A binder for this site had to solve two chemical problems at once. The target, a DUF6894 family protein from an unclassified Bosea, presented a helical face rich in alanine and glycine, with nonpolar side chains nearby and acidic residues around the edges. Burying the nonpolar surface called for a close fit, while covering the charged groups meant replacing the water around them with suitable partners.

Target sequence: MARFFIDSSDGETPFLDEEGLDLPDPEAARRAALAGLPDMAADRIPNGDRREFVVRVRDHDGRSLYCATMVLTGGWCTDGQDPAEHVFSPRPR

Starting nanobody (VHH): EVQLVESGGGVVQPGGSLRLSCVASRITYSLIIAAWYRQTPGNQRDWLATILFDDITSYADSVKGRFTVSRDNAKNTVYLQMNSLRPEDTALYYCRDRLFNYWGQGTLVTVSS

Computed backbone of the complex, before any changes:
């Protein structure tokens, strides 16, 4: 058992964990932090075209051990511009 | 916005048992890191137990062996089973989401002869 601190941000309201959690290893902390990312997105989906969801695991010394970011970027496509073209186009890179 | 709702509090004799429940108000919301706390008047909230989405648990020394935290993901519910209750267990019991920092309003447990 060691103490880990799991911080989160949905792009508006950050939460800094000042209490910490006693967990068996940092992988347990990483899994819990990652599991929360979809729920943050589900709560905020109709709120704009640009959003950043962040989770961070810290140790008892305050060192960042693991960080994950999930980014929503959306936009109406205009004539001659398709931001998704690089994904769906069969072009060599 | 998510609300957590505790229930199952009440009056019980010493040595008795109660099961508390914590339900999130939104069906699609998961309690990834759920924790139970209790508070007596004039004191800070004391941590009791934590359960992760994958059933990893931890307990405060004061309640080990008497309290068990569990979850039912199909009902989006976290439970605190309290056995061998003592008068000093009398408190307002809170559920908290430790990842997003949501608190419930609490459910009162009174252990008295």
């Amino acid at each position: 058992m060691a103490r880990f601190f799991i911080d989160s941000s949905d792009g508006e309201t950050p939460f800094l964990d000042e209490e910490g959690l006693d967990l068996p290893d940092p992988e347990a902390a990483r899994r819990a932090a990652l599991a929360g990312l979809p729920d943050m997105a589900a709560d905020r989906i109709p709120n704009g075209d640009r959003r950043e969801f962040v989770v961070r695991v810290r140790d008892h010394d305050g060192r960042s051990l693991y960080c994950a970011t999930m980014v929503l970027t959306g936009g109406w496509c205009t004539d001659g511009q398709d931001p998704a073209e690089h994904v769906f186009s069969p072009r060599p890179r | 916005e998510v609300q957590l709702v505790e229930s199952g509090g009440g009056v019980v004799q010493p040595g008795g048992s109660l099961r508390l429940s914590c339900v999130a108000s939104r069906i699609t919301y998961s309690l990834i890191i759920a924790a139970w706390y209790r508070q007596t008047p004039g004191n800070q909230r004391d941590w009791l137990a934590t359960i992760l989405f994958d059933d990893i648990t931890s307990y405060a020394d004061s309640v080990k062996g008497r309290f068990t935290v569990s979850r039912d993901n199909a009902k989006n519910t976290v439970y605190l089973q309290m056995n061998s209750l003592r008068p000093e267990d009398t408190a307002l019991y809170y559920c908290r989401d430790r990842l997003f920092n949501y608190w419930g309003q609490g459910t009162l447990v009174t252990v008295s002869s």

All structures and outcomes here came from computation, and no affinity was measured. Residues are numbered sequentially along each chain, without an antibody numbering scheme. Each candidate carried one mutation and was compared with the reference, the best design up to that point.

## Candidate 1: I32L

In simulations of the complex, the I32L variant was predicted to bind far less favorably than the reference. The binder's I32, in CDR1, had rested against the target's helical A32 and A35. With leucine, no reliable pose emerged. Leucine branches one carbon farther from the backbone than isoleucine, so shape may have mattered, but there were no dependable contacts to confirm this.

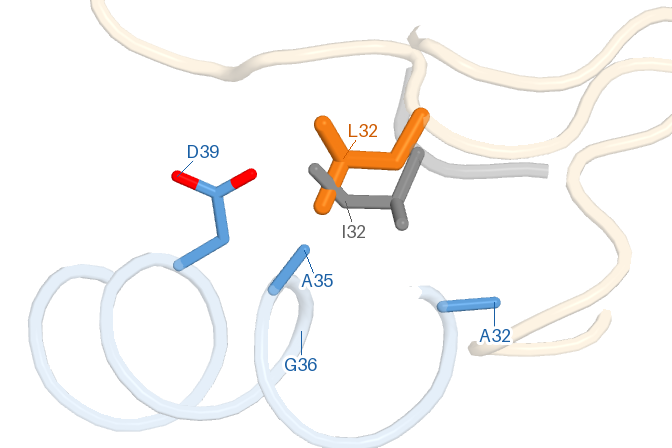
I32L beside target A32, A35, G36 and D39, with the old side chain in gray, the new one in orange and target residues in blue. These views use one predicted model apiece and draw its polar contacts as dashes; the text goes by what most predictions agree on, which may be fewer bonds.

## Candidate 2: Y29T

According to the prediction, Y29T made the binder no better or worse at holding the target. Tyrosine and threonine at this CDR1 position both only grazed the target's D39, suggesting that the ring contributed little. The binder's S30 gained a hydrogen bond to that aspartate and its L99 met target G36, but the mutation was not kept.

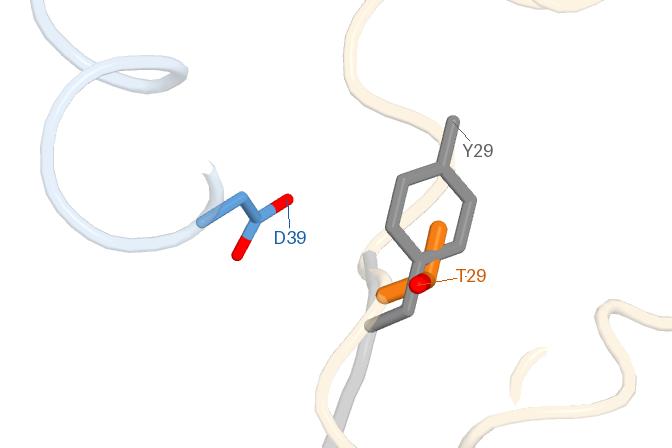
Y29T near target D39.

## Candidate 3: F100A

The F100A variant, set against the reference, was predicted to be a roughly equivalent binder. In CDR3, F100 had lain against the target's G36, D39 and M40, whereas alanine made no lasting contact. Meanwhile, the binder's L99 reached target G36 and its Y102 hydrogen-bonded to target D43, which may have offset the missing ring. Phenylalanine stayed in the reference.

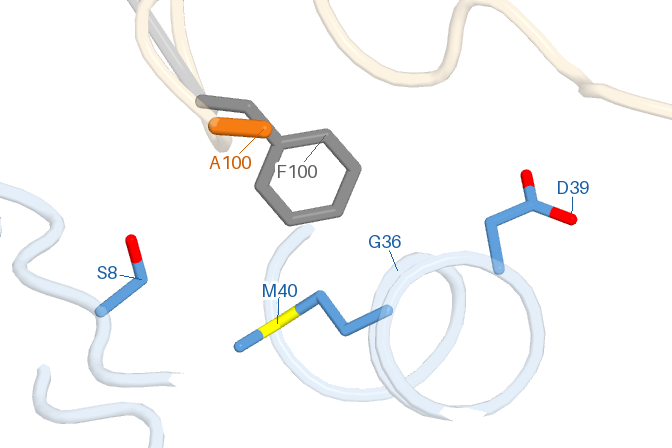
F100A with target S8, G36, D39 and M40.

## Candidate 4: N101A

There was reason to expect that N101A would weaken binding. Both asparagine and alanine at this CDR3 position touched the target's F15, and the binder's L99 even gained contact with target G36. The contacts therefore did not explain the loss. The asparagine may have helped shape its own loop, and it was retained.

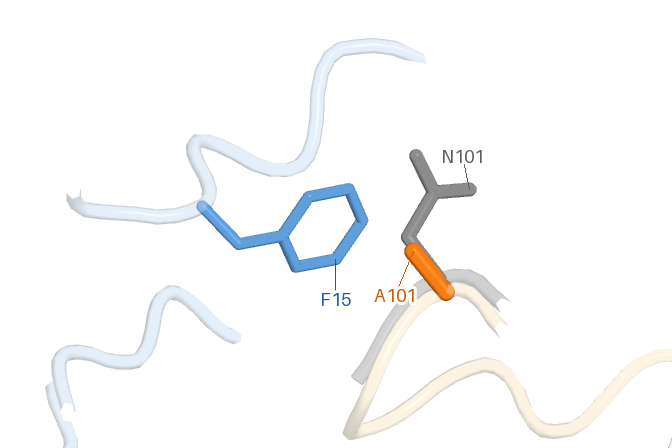
N101A beside target F15.

## Candidate 5: I32S

The modelled effect of I32S on binding was favorable, and this candidate became the reference. Isoleucine had offered only nonpolar contact with the target's A32 and A35. Serine still touched A35 and added a hydrogen bond to the backbone of A32. Nearby, the binder's S30 formed hydrogen bonds with target D39 and the backbone of target A35, while its I33 reached target I6.

Small residues leave a helix's backbone relatively accessible. A short side chain with a hydroxyl group could plausibly use that access and let the rest of CDR1 settle closer.

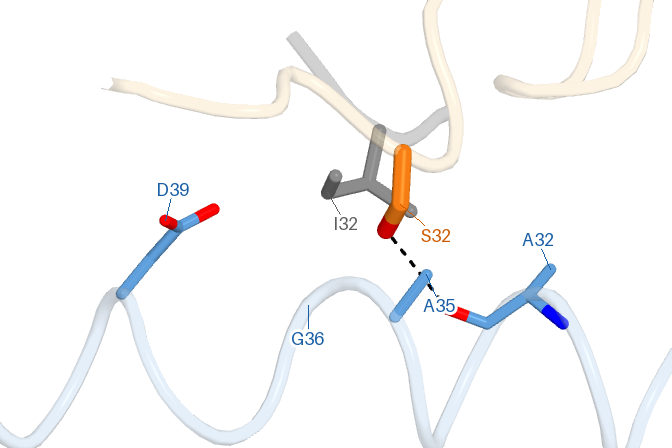
I32S with target A32, A35, G36 and D39.

## Candidate 6: L31H

In the simulated complex, the L31H variant was predicted to bind less favorably than the reference, and it was set aside. Histidine, like leucine, only brushed the target's D39 from this CDR1 position. The losses lay elsewhere: the binder's L52 left target A28, and its F100 left target S8 and G36. This suggested an indirect role for the leucine in positioning the binding loops.

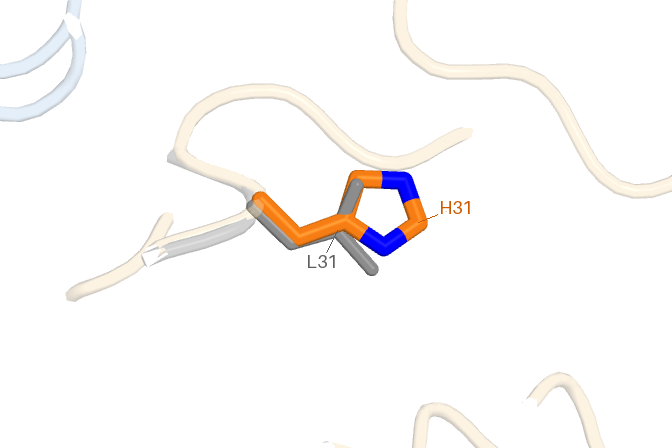
L31H, with no target residue close enough to be drawn.

## Candidate 7: F53R

According to the prediction, F53R made the binder much worse at holding the target. The CDR2 phenylalanine had covered the target's R31, A32 and A35, but arginine found no stable contact. The binder's I33 and L52 also lost touch with target I6 and A28, respectively. A flat ring suits alanine methyl groups and the hydrocarbon stem of an arginine, whereas a positive charge was probably unwelcome beside target R31. F53 was kept.

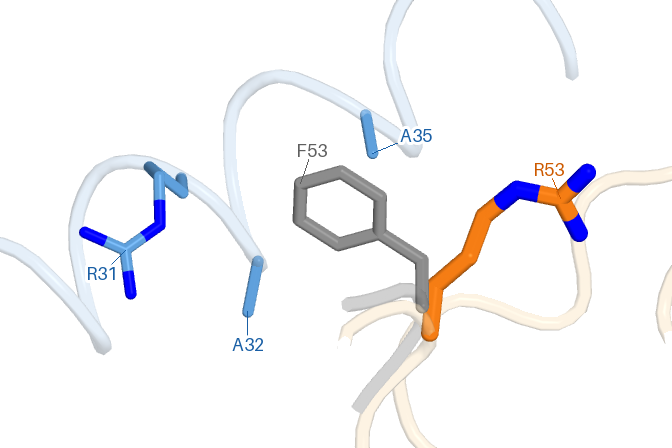
F53R with target R31, A32 and A35.

## Candidate 8: N101Y

Set against the reference, the N101Y variant was computed to be a far weaker binder. Tyrosine touched the target's F15, as asparagine had, but the neighboring binder residue F100 lost contact with target S8 and G36. New hydrogen bonds, from the binder's V2 backbone to target D43 and from its R26 to the backbone of target A42, did not compensate. Since both a smaller and a larger replacement fared worse, asparagine seemed to support a particular CDR3 shape, and it stayed.

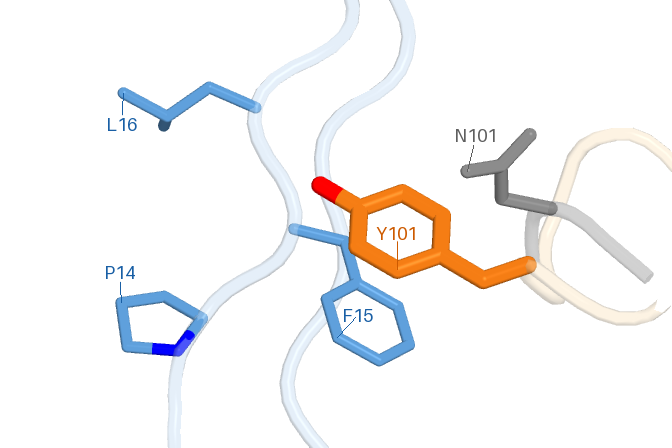
N101Y near target P14, F15 and L16.

## Candidate 9: F100W

There was reason to expect stronger binding from F100W, which was carried forward alongside I32S. In the reference, phenylalanine had contacted the target's S8, G36, D39 and M40. Tryptophan kept S8 and M40, extended to S9, D10 and L37, and hydrogen-bonded to the backbone of G36. The binder's L99 also gained contact with target V55, and its Y102 with target M40.

Tryptophan combines a broad ring system with an NH donor, which apparently let it span the target's strand and helix while engaging the backbone. The tolerance of alanine here had shown only that phenylalanine was dispensable, leaving open what another side chain could add.

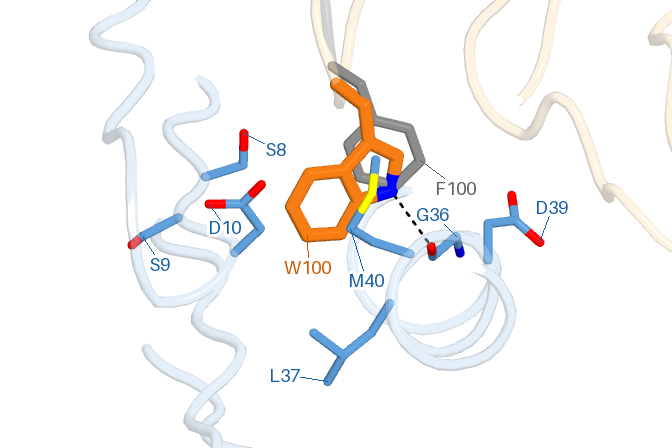
F100W with target S8, S9, D10, G36, L37, D39 and M40.

## Candidate 10: L31S

The predicted effect of L31S on binding was strongly detrimental, so leucine was retained. Where leucine had grazed the target's D39, the serine's backbone hydrogen-bonded to that of target G36, and the binder's Y102 gained a hydrogen bond to target R44. However, the binder's R26 and S30 lost their hydrogen bonds to the backbones of target D39 and A35, respectively, and its Y29 drew away from D39. Together with the histidine result, this suggested that leucine's nonpolar bulk helped hold CDR1 in place.

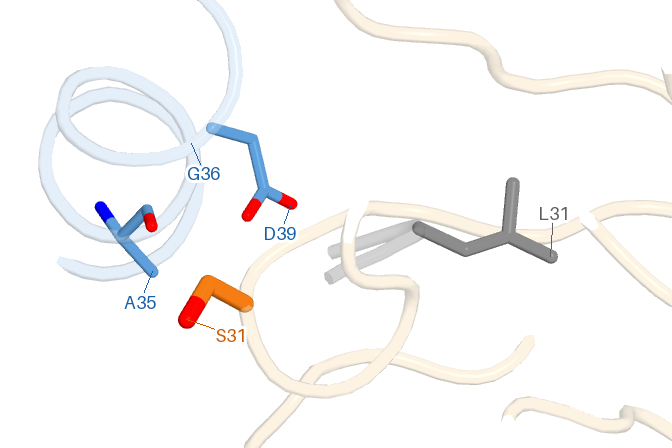
L31S with target A35, G36 and D39, the old binder laid onto the new pose.

## Candidate 11: S32I

In simulations, the S32I variant was predicted to bind less favorably than the reference, and serine stayed. The restored isoleucine lay against the target's A32, A35 and G36 but could not supply serine's hydrogen bond to the A32 backbone. The binder's R26 and S30 lost their bonds to the target backbone, and its I33 left target I6. New contacts from binder W100 to target V55 and binder Y102 to target R44 did not make up for this. Serine's advantage thus persisted with tryptophan in CDR3.

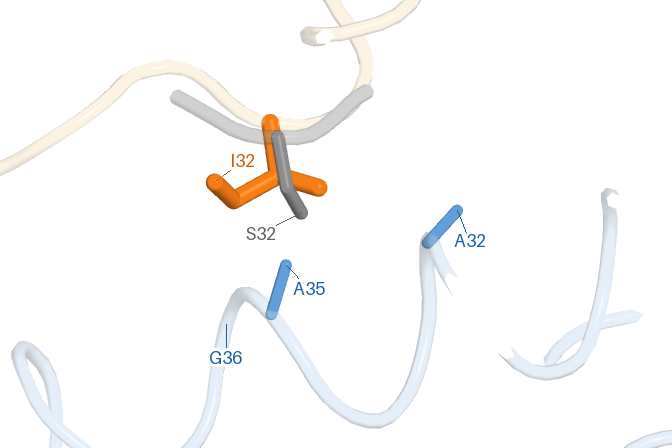
S32I with target A32, A35 and G36.

## Candidate 12: D54Q

According to the prediction, D54Q left the binder about as good at holding the target, and it was not adopted. The CDR2 aspartate had formed a salt bridge with the target's R31. Glutamine instead hydrogen-bonded to the backbone of target A28, while the binder's S30 lost its bond to target A35. The salt bridge appeared replaceable, perhaps because pairing charges also carries the cost of stripping away their water.

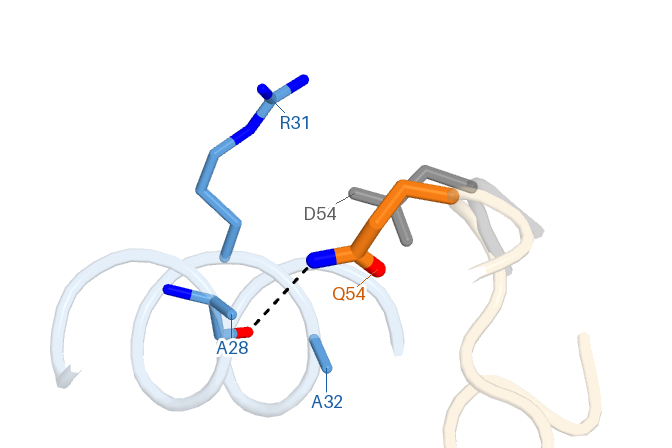
D54Q with target A28, R31 and A32.

## Candidate 13: W100Y

The W100Y variant was predicted to be a weaker binder than the reference. Tyrosine preserved the hydrogen bond to the target's G36 backbone and touched D39 and M40, but gave up tryptophan's contacts with target S8, S9, D10 and L37. The binder's L99 and Y102 also lost target V55 and M40, respectively. The hydrogen bond alone therefore seemed insufficient to explain the benefit of tryptophan, whose wider reach probably mattered. W100 was kept.

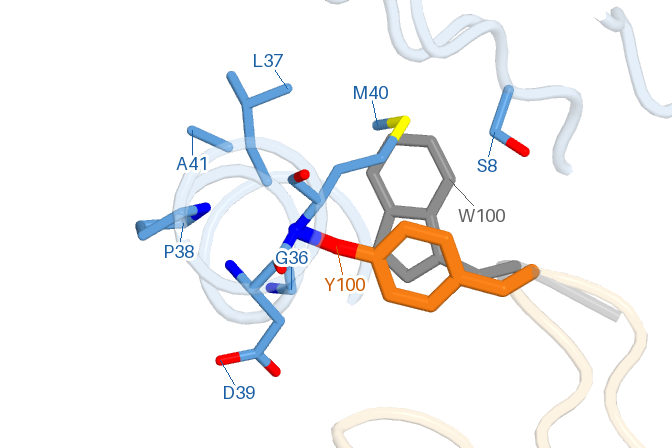
W100Y with target S8, G36, L37, D39 and M40.

## Candidate 14: T57K

There was reason to expect that T57K would make binding neither stronger nor weaker. This CDR2 threonine had only skimmed the target's M1, and lysine made no persistent contact. Hydrogen bonds appeared from the binder's V2 backbone to target D43 and from its Y102 to target R44, without a clear benefit. A positive charge with no partner evidently offered little, even against an acidic target, and the reference was unchanged.

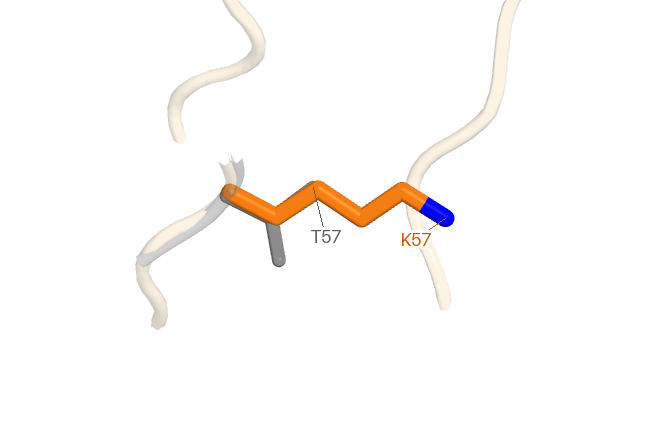
T57K, with no target residue near enough to be shown.

## Candidate 15: S58A

The computed effect of S58A on binding was about neutral, so it was not carried forward. Serine, in CDR2, had lightly touched the target's M1 and D22, and alanine remained only just in contact with D22. The binder's V2 backbone again bonded to target D43. The hydroxyl seemed to do little at this edge of the interface.

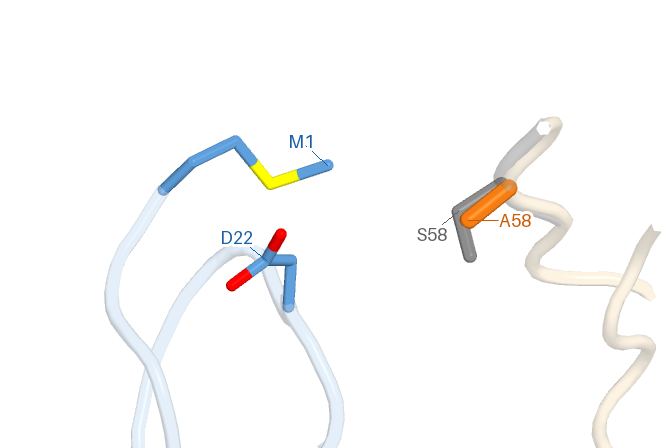
S58A near target M1 and D22.

## Candidate 16: S32L

In the modelled complex, the S32L variant was predicted to bind far less favorably than the reference, and it was discarded. Leucine kept contact with the target's A35 but lost the hydrogen bond to its A32 backbone. As with isoleucine, the binder's R26 and S30 lost their bonds to the target backbone and its I33 left target I6, while its Y102 bonded to target R44. Leucine had now fared poorly in two backgrounds, supporting the inference that bulk here kept CDR1 from seating against the helix.

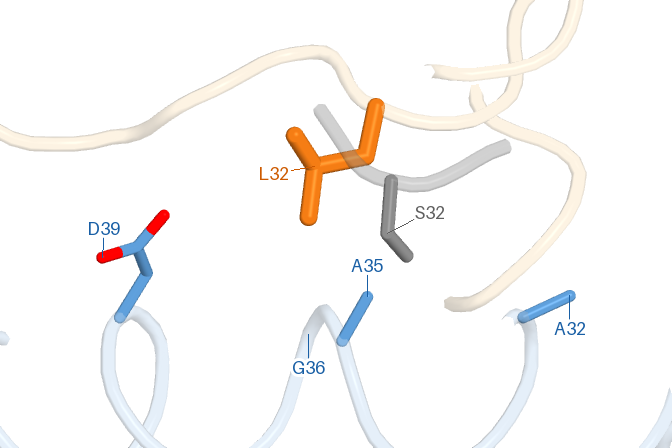
S32L with target A32, A35, G36 and D39.

## Candidate 17: R98E

According to the prediction, R98E made the binder much worse at holding the target. The CDR3 arginine had formed a salt bridge with the target's D17, lain along E19 and L21, and hydrogen-bonded to the G20 backbone. Glutamate retained only the L21 contact. The binder's I33 also lost target I6, and its Y37 no longer rested on target E19. Placing a negative charge beside an acidic loop probably added repulsion to the lost bonds, and arginine was retained.

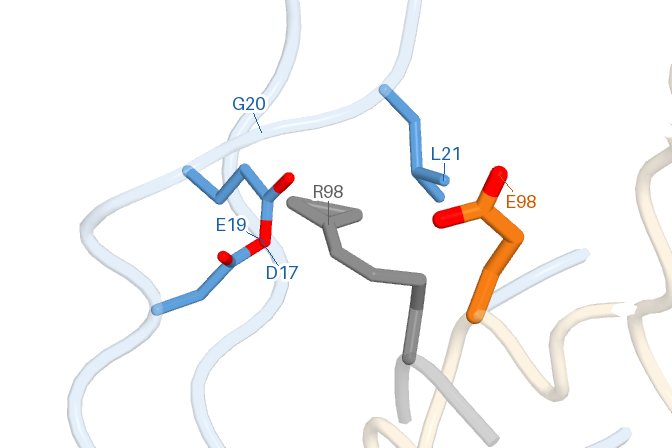
R98E with target D17, E19, G20 and L21.

## Candidate 18: Y102I

Set against the reference, the Y102I variant was predicted to be a stronger binder, and it became the new reference. The CDR3 tyrosine had rested on the target's M40, which isoleucine scarcely touched. The binder's V2 backbone gained a hydrogen bond to target D43, but that bond had also appeared in candidates that did not improve. The contacts thus left the gain unexplained, although a smaller side chain may have eased the fit near the binder's N-terminus.

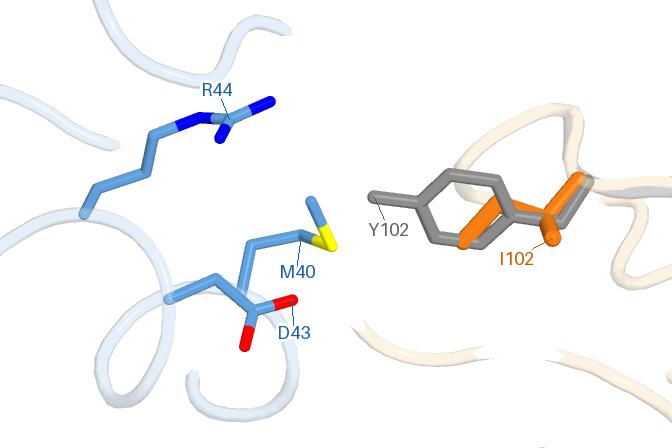
Y102I with target M40, D43 and R44.

## What the target wanted from a binder

The best design combined I32S, F100W and Y102I. It was predicted to bind far better than the starting nanobody, with a confidently modelled interface.

Final sequence: EVQLVESGGGVVQPGGSLRLSCVASRITYSLSIAAWYRQTPGNQRDWLATILFDDITSYADSVKGRFTVSRDNAKNTVYLQMNSLRPEDTALYYCRDRLWNIWGQGTLVTVSS

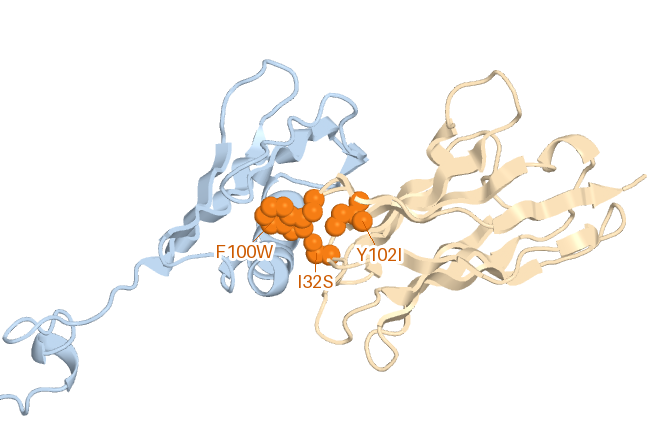
The whole final complex, with the target in pale blue, the binder in pale orange and the side chains that differ from the start as orange spheres.

The predictions favored a small hydrogen-bonding side chain at binder position 32, close to the target's helix, and an aromatic ring at position 53 over target R31, A32 and A35. They favored tryptophan at position 100, spanning strand and helix, and arginine at position 98, paired with target D17 and E19. Binder L31 and N101 were best preserved, probably for their support of the loops, and isoleucine was preferred to tyrosine at position 102. The binder's R26, S30, I33, Y37, L52, R96 and L99 also formed part of the interface, but were never mutated.

Binder positions 29, 54, 57 and 58 each tolerated the one replacement tried. The changes to avoid, according to the predictions, were bulky aliphatic side chains at position 32, a positive charge at 53, a negative charge at 98, and replacements at 31 or 101, where modest direct contact with the target was a poor guide to importance.